# Designing a minibinder against Microbacterium acylphosphatase

This site on acylphosphatase from Microbacterium poses a mixed chemical problem. Aromatic rings lie beside charged side chains and an exposed loop backbone, so a binder must cover greasy surface while satisfying polar groups.

Target sequence: MTSRRVRVHGRVQAVGYRWFTRNVAEAHHVTGWVRNRRDGTVEAELHGAAEDVDAVLAELRRGPEHARVDSIDVAAIDEATAVDFEFRPTI

Starting binder, 66 residues: MNKISKKEFKELVEEALKKAKNKKERKKYFNKILKKLSPENADLFIDLYEEGKSFREIAEAVAKRF

Here is the predicted structure of the unmutated complex.
Amino acid sequence: MTSRRVRVHGRVQAVGYRWFTRNVAEAHHVTGWVRNRRDGTVEAELHGAAEDVDAVLAELRRGPEHARVDSIDVAAIDEATAVDFEFRPTI
Amino acid sequence: MNKISKKEFKELVEEALKKAKNKKERKKYFNKILKKLSPENADLFIDLYEEGKSFREIAEAVAKRF
Repeated sequence: MTSRRVRVHGRVQAVGYRWFTRNVAEAHHVTGWVRNRRDGTVEAELHGAAEDVDAVLAELRRGPEHARVDSIDVAAIDEATAVDFEFRPTI
Repeated sequence: MNKISKKEFKELVEEALKKAKNKKERKKYFNKILKKLSPENADLFIDLYEEGKSFREIAEAVAKRF
């Protein structure tokens, strides 16, 4: 099991990115959360098997049809557990 | 572009308000509704939901964008 903190840069807000992220995470059995940041980025926490988290990251680099993903920052974090994949408030 | 008409959206919201009695059912209707919205309206829905707005308040705000 692997836990990652993610920050997505680009035109990634108001394009359905958070809904896309939850759908992809659930399809790969990855738990965690996603939120908008006031700096215009999308932030997420991903928890799951390493291969599943890697699959989610590949999808996040592609993004939904109307997004432009310029870069993604990925950091390993201490292992966390979650029971589902949630939206969180913008900060 | 929303995948349903304004009338269809309002009907789905009223069904959700009547039938979703617990967190699991609310998530089911949340997903059902978001699948039918444009990306921009889905984002607005999520924003208002996370701000603590009621389902009715969110539906009214989103309906104005049809």

All structures and outcomes here are computed rather than measured, with each substitution judged from a modelled interface.

The binder meets the target through helices 2 and 3. Each step modifies the baseline, the best design so far. Residues belong to the binder unless labelled as the target's.

## Step 1: L to M at position 34, I to Q at position 46

What happens when two branched hydrophobic residues change?

Prediction: The design ranks far worse. L34 in helix 2 rests on target W19, and I46 in helix 3 on target R18, W19 and F87. The variant has no reliable placement. Polar glutamine may suit this aromatic patch poorly, but neither substitution is tested alone.

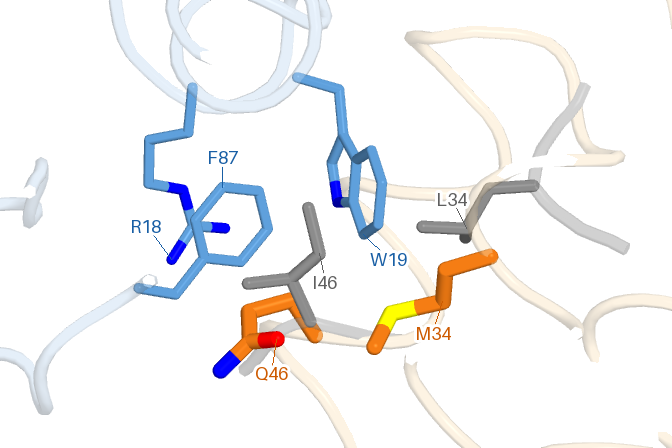
I to Q at position 46 and L to M at position 34 (old gray, new orange), with target R18, W19 and F87 (blue). Only one of the repeated predictions is pictured each time, with dashes for its possible hydrogen bonds; the text follows the consensus of the predictions, so the two can differ.

## Step 2: K to Y at position 27, E to V at position 40, E to Y at position 50

How do three uncharged replacements fare?

Prediction: Predicted affinity falls. In helix 2, Y27 gives up lysine's salt bridge to target E26, a plausible cost. In helix 3, V40 loses a faint contact, while Y50 keeps its packing and hydrogen-bonds to the target's F87 backbone. Packing around target W19 also rearranges.

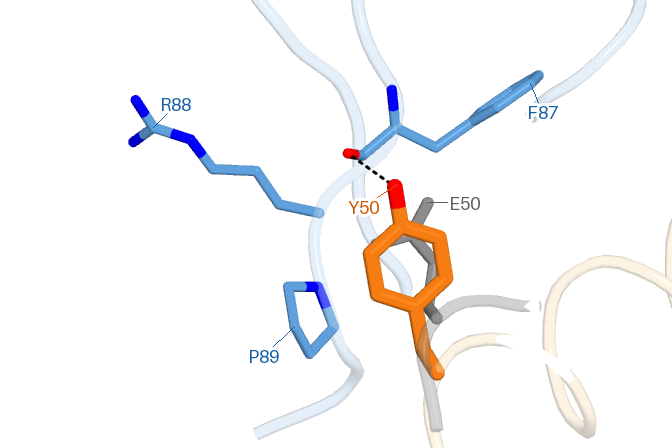
E to Y at position 50, with target F87, R88 and P89.

## Step 3: L to A at position 34, E to K at position 40

What follows a truncation and a charge reversal?

Prediction: Predicted affinity is far lower. L34 covers target W19, whereas E40 only grazes target A14. The variant cannot be placed confidently, perhaps because alanine covers less of the ring, though the added positive charge may contribute.

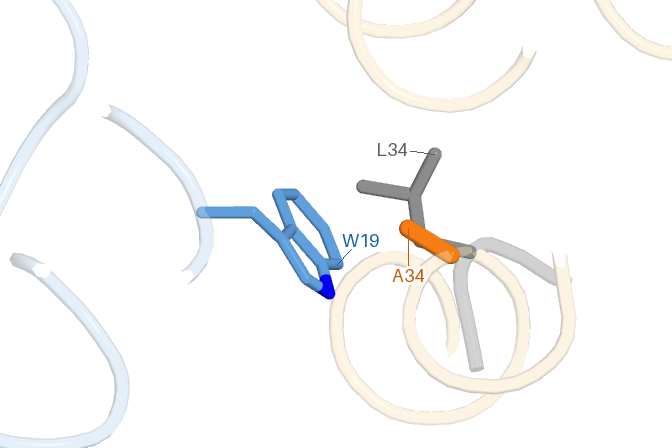
L to A at position 34, with target W19.

## Step 4: K to S at position 35, E to S at position 40

Do serines at the rim matter?

Prediction: Predicted affinity rises, and both substitutions enter the baseline. Before and after, position 35 in helix 2 merely brushes target W19, and position 40 target A14. The contacts do not explain the gain.

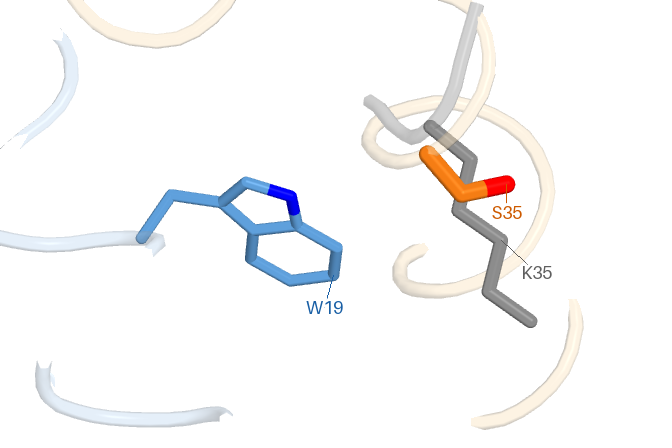
K to S at position 35, with target W19.

## Step 5: L to Y at position 34, E to V at position 50

How do a new ring and a shorter side chain fare?

Prediction: The pair is predicted to be very harmful. Y34 still meets target W19, and V50 still lies against target F87, R88 and P89. With the same partners retained, the cause is unclear.

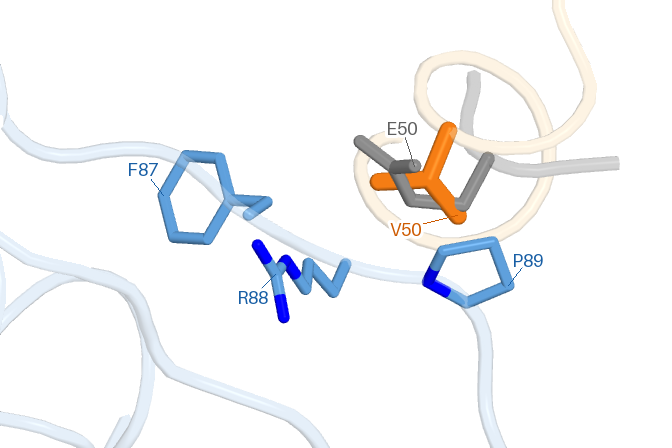
E to V at position 50, with target F87, R88 and P89.

## Step 6: N to M at position 31, D to F at position 43

What if two polar contacts turn hydrophobic?

Prediction: Predicted affinity falls sharply. D43 in helix 3 hydrogen-bonds to the backbone of target A14, V15 and G16 and forms a salt bridge with target R18. N31 in helix 2 touches target W19 and hydrogen-bonds to target R22. Neither replacement offers comparable polar groups, which may explain why no dependable pose emerges.

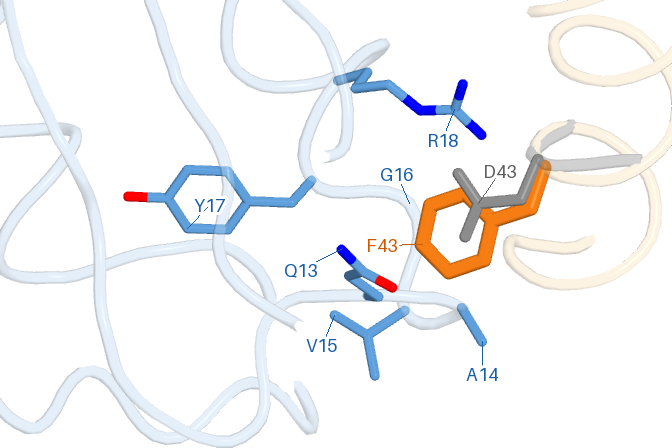
D to F at position 43, overlaid on the baseline pose, with target Q13 through R18.

## Step 7: D to E at position 43, D to H at position 47

What comes of lengthening one acid and replacing another?

Prediction: The variant ranks far worse. Both helix 3 aspartates pair with target R18 in the baseline, and without them the placement is uncertain. Glutamate may be too long for the target loop, and histidine lacks the negative charge.

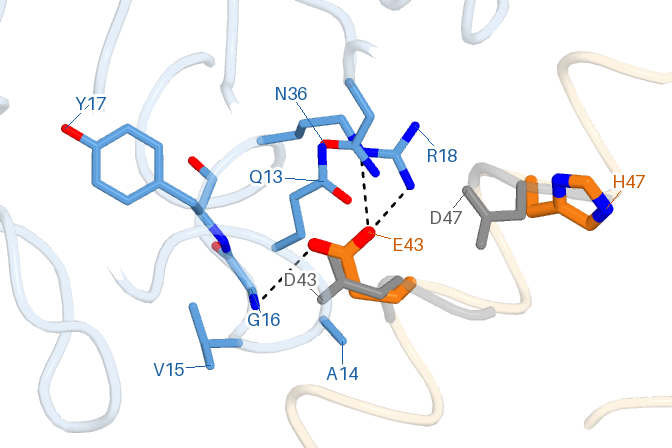
D to E at position 43 and D to H at position 47, with target Q13 through R18 and N36.

## Step 8: K to A at position 27, F to L at position 30, E to H at position 50

How does the region around target F87 respond?

Prediction: Predicted affinity is much lower. A27 loses salt bridges to target E26 and D84, and L30 in helix 2 scarcely reaches target F87, where phenylalanine packed. I46 also leaves target W19. These losses probably outweigh H50's new hydrogen bond to the target's F87 backbone.

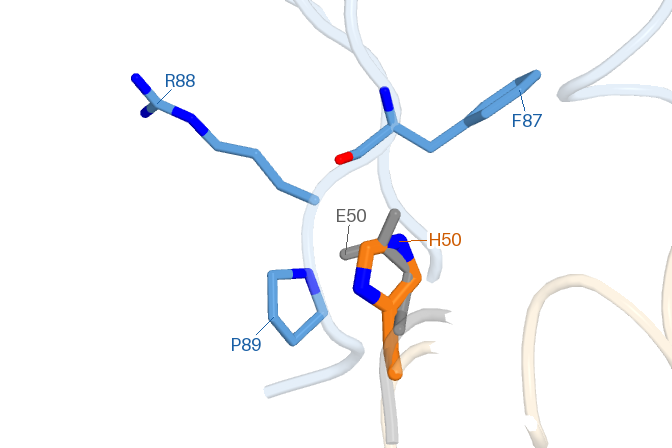
E to H at position 50, with target F87, R88 and P89.

## Step 9: D to L at position 43, E to T at position 50

What if two acids become neutral?

Prediction: This is predicted to be very harmful. D43's bonds to the target loop and E50's packing on target F87 through P89 give way to an uncertain pose. Leucine roughly resembles aspartate in shape, but its side chain cannot accept hydrogen bonds, a likely cost.

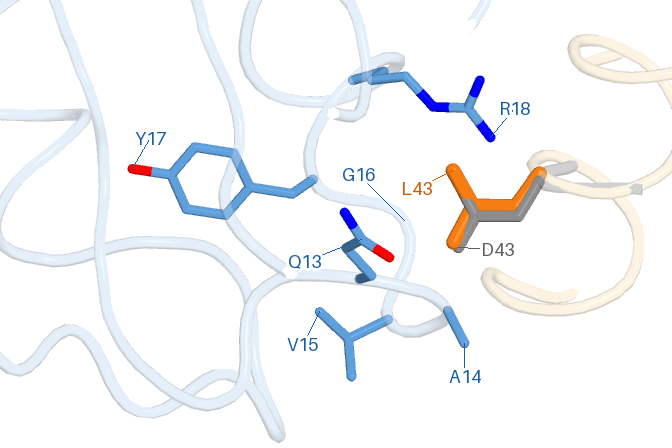
D to L at position 43, overlaid on the baseline pose, with target Q13 through R18.

## Step 10: L to Y at position 34, S to I at position 35

What does extra bulk on helix 2 do?

Prediction: Predicted affinity falls steeply. L34 sits on target W19 with S35 at its edge, and the larger pair finds no convincing placement. Crowding is possible, although Y34 did pack there in step 5.

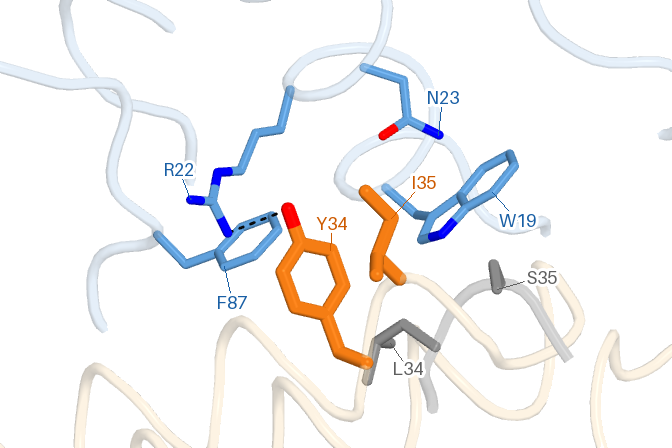
L to Y at position 34 and S to I at position 35, with target W19, R22, N23 and F87.

## Step 11: F to I at position 30, N to G at position 31, P to K at position 39

How do two smaller residues and a lysine fare?

Prediction: The design ranks far worse. I30 loses target F87, G31 loses the hydrogen bond to target R22, and positions 31 and 46 stop packing against target W19. K39 in helix 3 keeps proline's contact with target V15. Reduced aromatic coverage is a plausible cause.

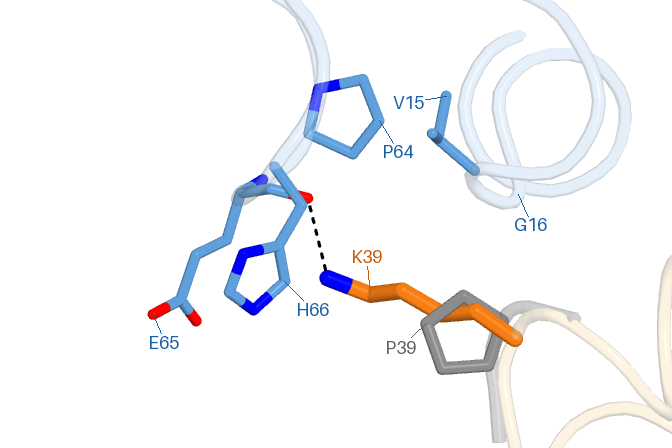
P to K at position 39, with target V15, G16, P64, E65 and H66.

## Step 12: M to Q at position 1, K to E at position 18, A to V at position 42

Do positions without steady target contacts matter?

Prediction: Predicted affinity is higher, and all three substitutions join the baseline. V42 in helix 3 reaches target W19, which alanine did not. Binder positions 1 (loop) and 18 (helix 1) remain off the interface. The added hydrophobic packing is the likeliest explanation, though it is not isolated.

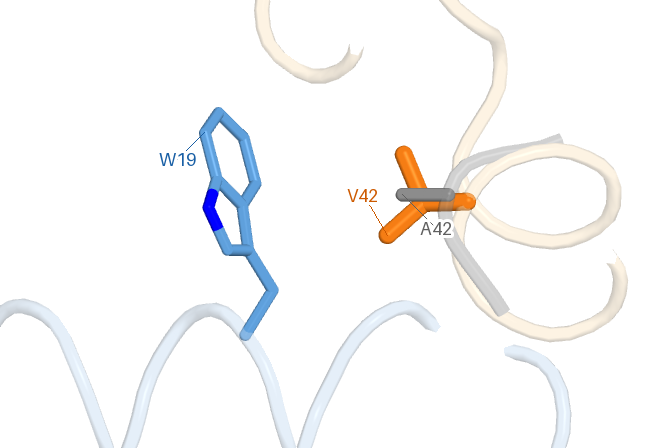
A to V at position 42, with target W19.

## Step 13: K to R at position 27, E to K at position 60, V to I at position 62

What does arginine do alongside two helix 4 changes?

Prediction: Predicted affinity is lower. R27 keeps the bridge to target E26 and adds bonds to target D84 and the F85 backbone, but presses against positively charged target R22. Repulsion may offset those gains. Positions 60 and 62 stay clear of the target.

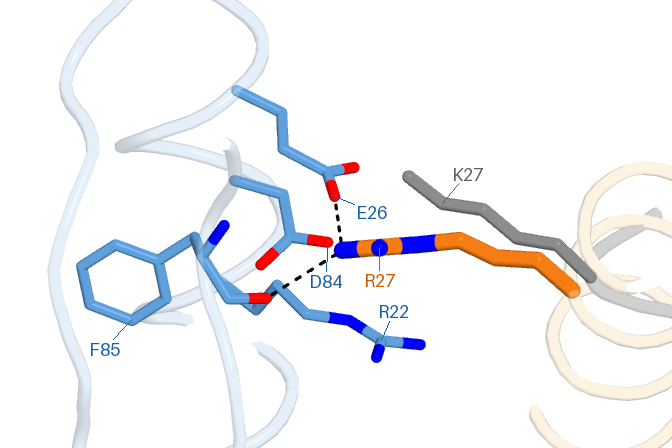
K to R at position 27, with target R22, E26, D84 and F85.

## Step 14: V to M at position 42, D to S at position 43, E to L at position 50

How does a less acidic helix 3 fare?

Prediction: It ranks far worse. M42 and L50 keep their packing partners, but I46 loses target W19. S43 makes only a hydrogen bond to target R18, giving up the salt bridge and loop bonds, which again suggests that aspartate matters.

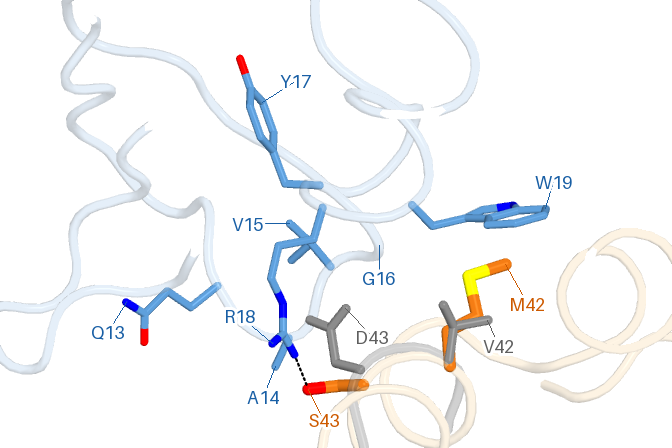
D to S at position 43 and V to M at position 42, with target Q13 through W19.

## Step 15: L to V at position 34, P to M at position 39, S to F at position 40

What do different hydrophobic shapes bring?

Prediction: Predicted affinity is far lower. V34 still meets target W19, M39 retains target V15 and H66, and F40 only skims target A14, as serine did. These contacts leave the drop unexplained.

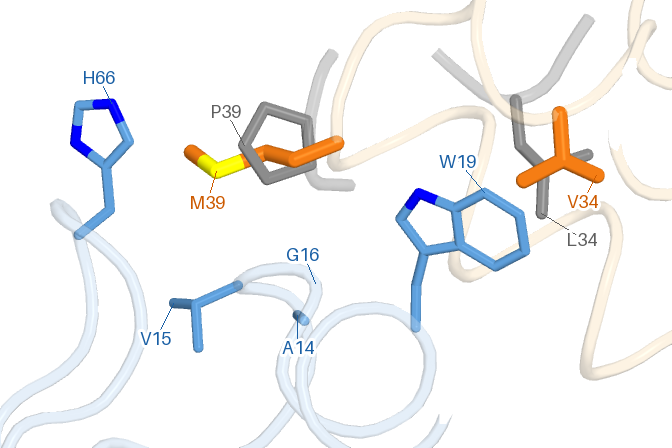
P to M at position 39 and L to V at position 34, with target A14, V15, G16, W19 and H66.

## Step 16: K to R at position 27, L to A at position 34

How do these two substitutions behave together?

Prediction: They are predicted to be harmful. R27 again gains polar bonds while approaching the like charge of target R22. A34 still touches target W19, presumably covering less than leucine. Unlike in step 3, the pose holds, possibly helped by V42 or the absence of K40.

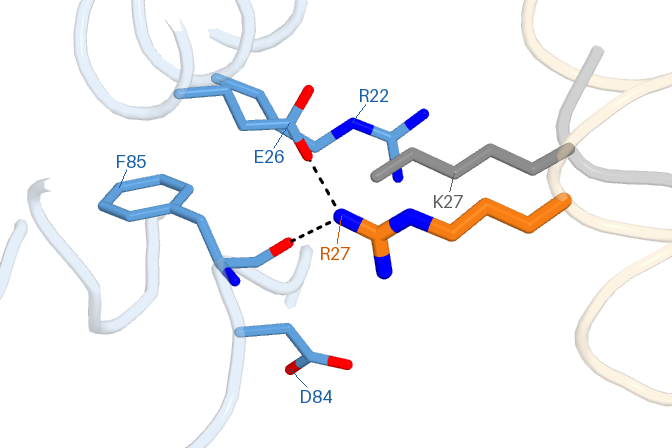
K to R at position 27, with target R22, E26, D84 and F85.

## Step 17: K to L at position 27, N to D at position 31, I to F at position 46

What if charge and packing change together?

Prediction: Predicted affinity falls. L27 trades its bridge to target E26 for packing on target F87. D31 gains a salt bridge to target R22 and a hydrogen bond to target W19. F46 keeps both aromatic partners but loses target R18. E50 gains bonds to target R18 and T90, yet it and F30 both leave target F87, which may outweigh the new bonds.

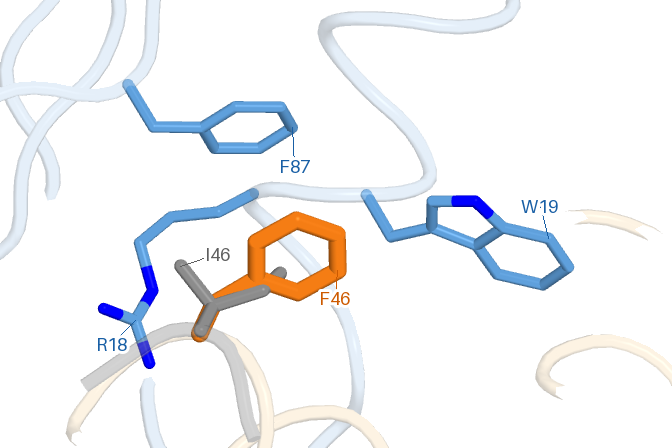
I to F at position 46, with target R18, W19 and F87.

## The final design

The step 12 design is best overall, with a confident modelled interface and far higher predicted affinity than the start. It carries Q1, E18, S35, S40 and V42.

Final sequence: QNKISKKEFKELVEEALEKAKNKKERKKYFNKILSKLSPSNVDLFIDLYEEGKSFREIAEAVAKRF

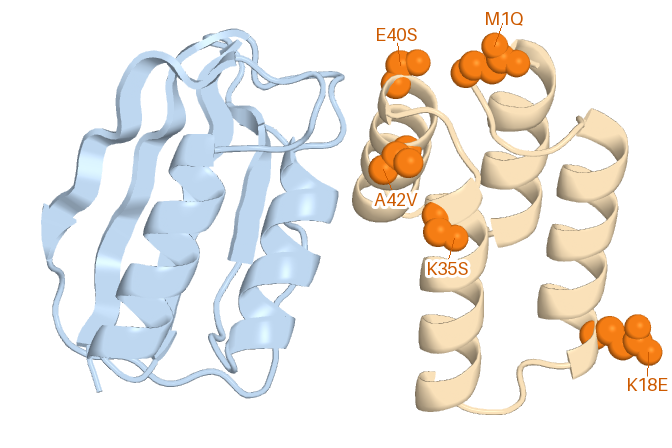
The final complex, with the target pale blue, the binder pale orange and side chains changed from the start as orange spheres.

## What this target wants

The predictions favor aspartate at position 43, bonding to the target's A14 to G16 backbone and sharing target R18 with D47. They favor aliphatic L34, V42 and I46 around target W19, with F30, I46 and E50 against target F87. At the edges, K27 pairs with target E26, N31 hydrogen-bonds to target R22, P39 rests on target V15 and H66, and small serines suit positions 35 and 40.

The predictions argue against replacing D43, L34 or E50, uncovering the target's aromatic rings, or placing arginine beside target R22. Because substitutions always came in groups, each single-position preference remains an inference.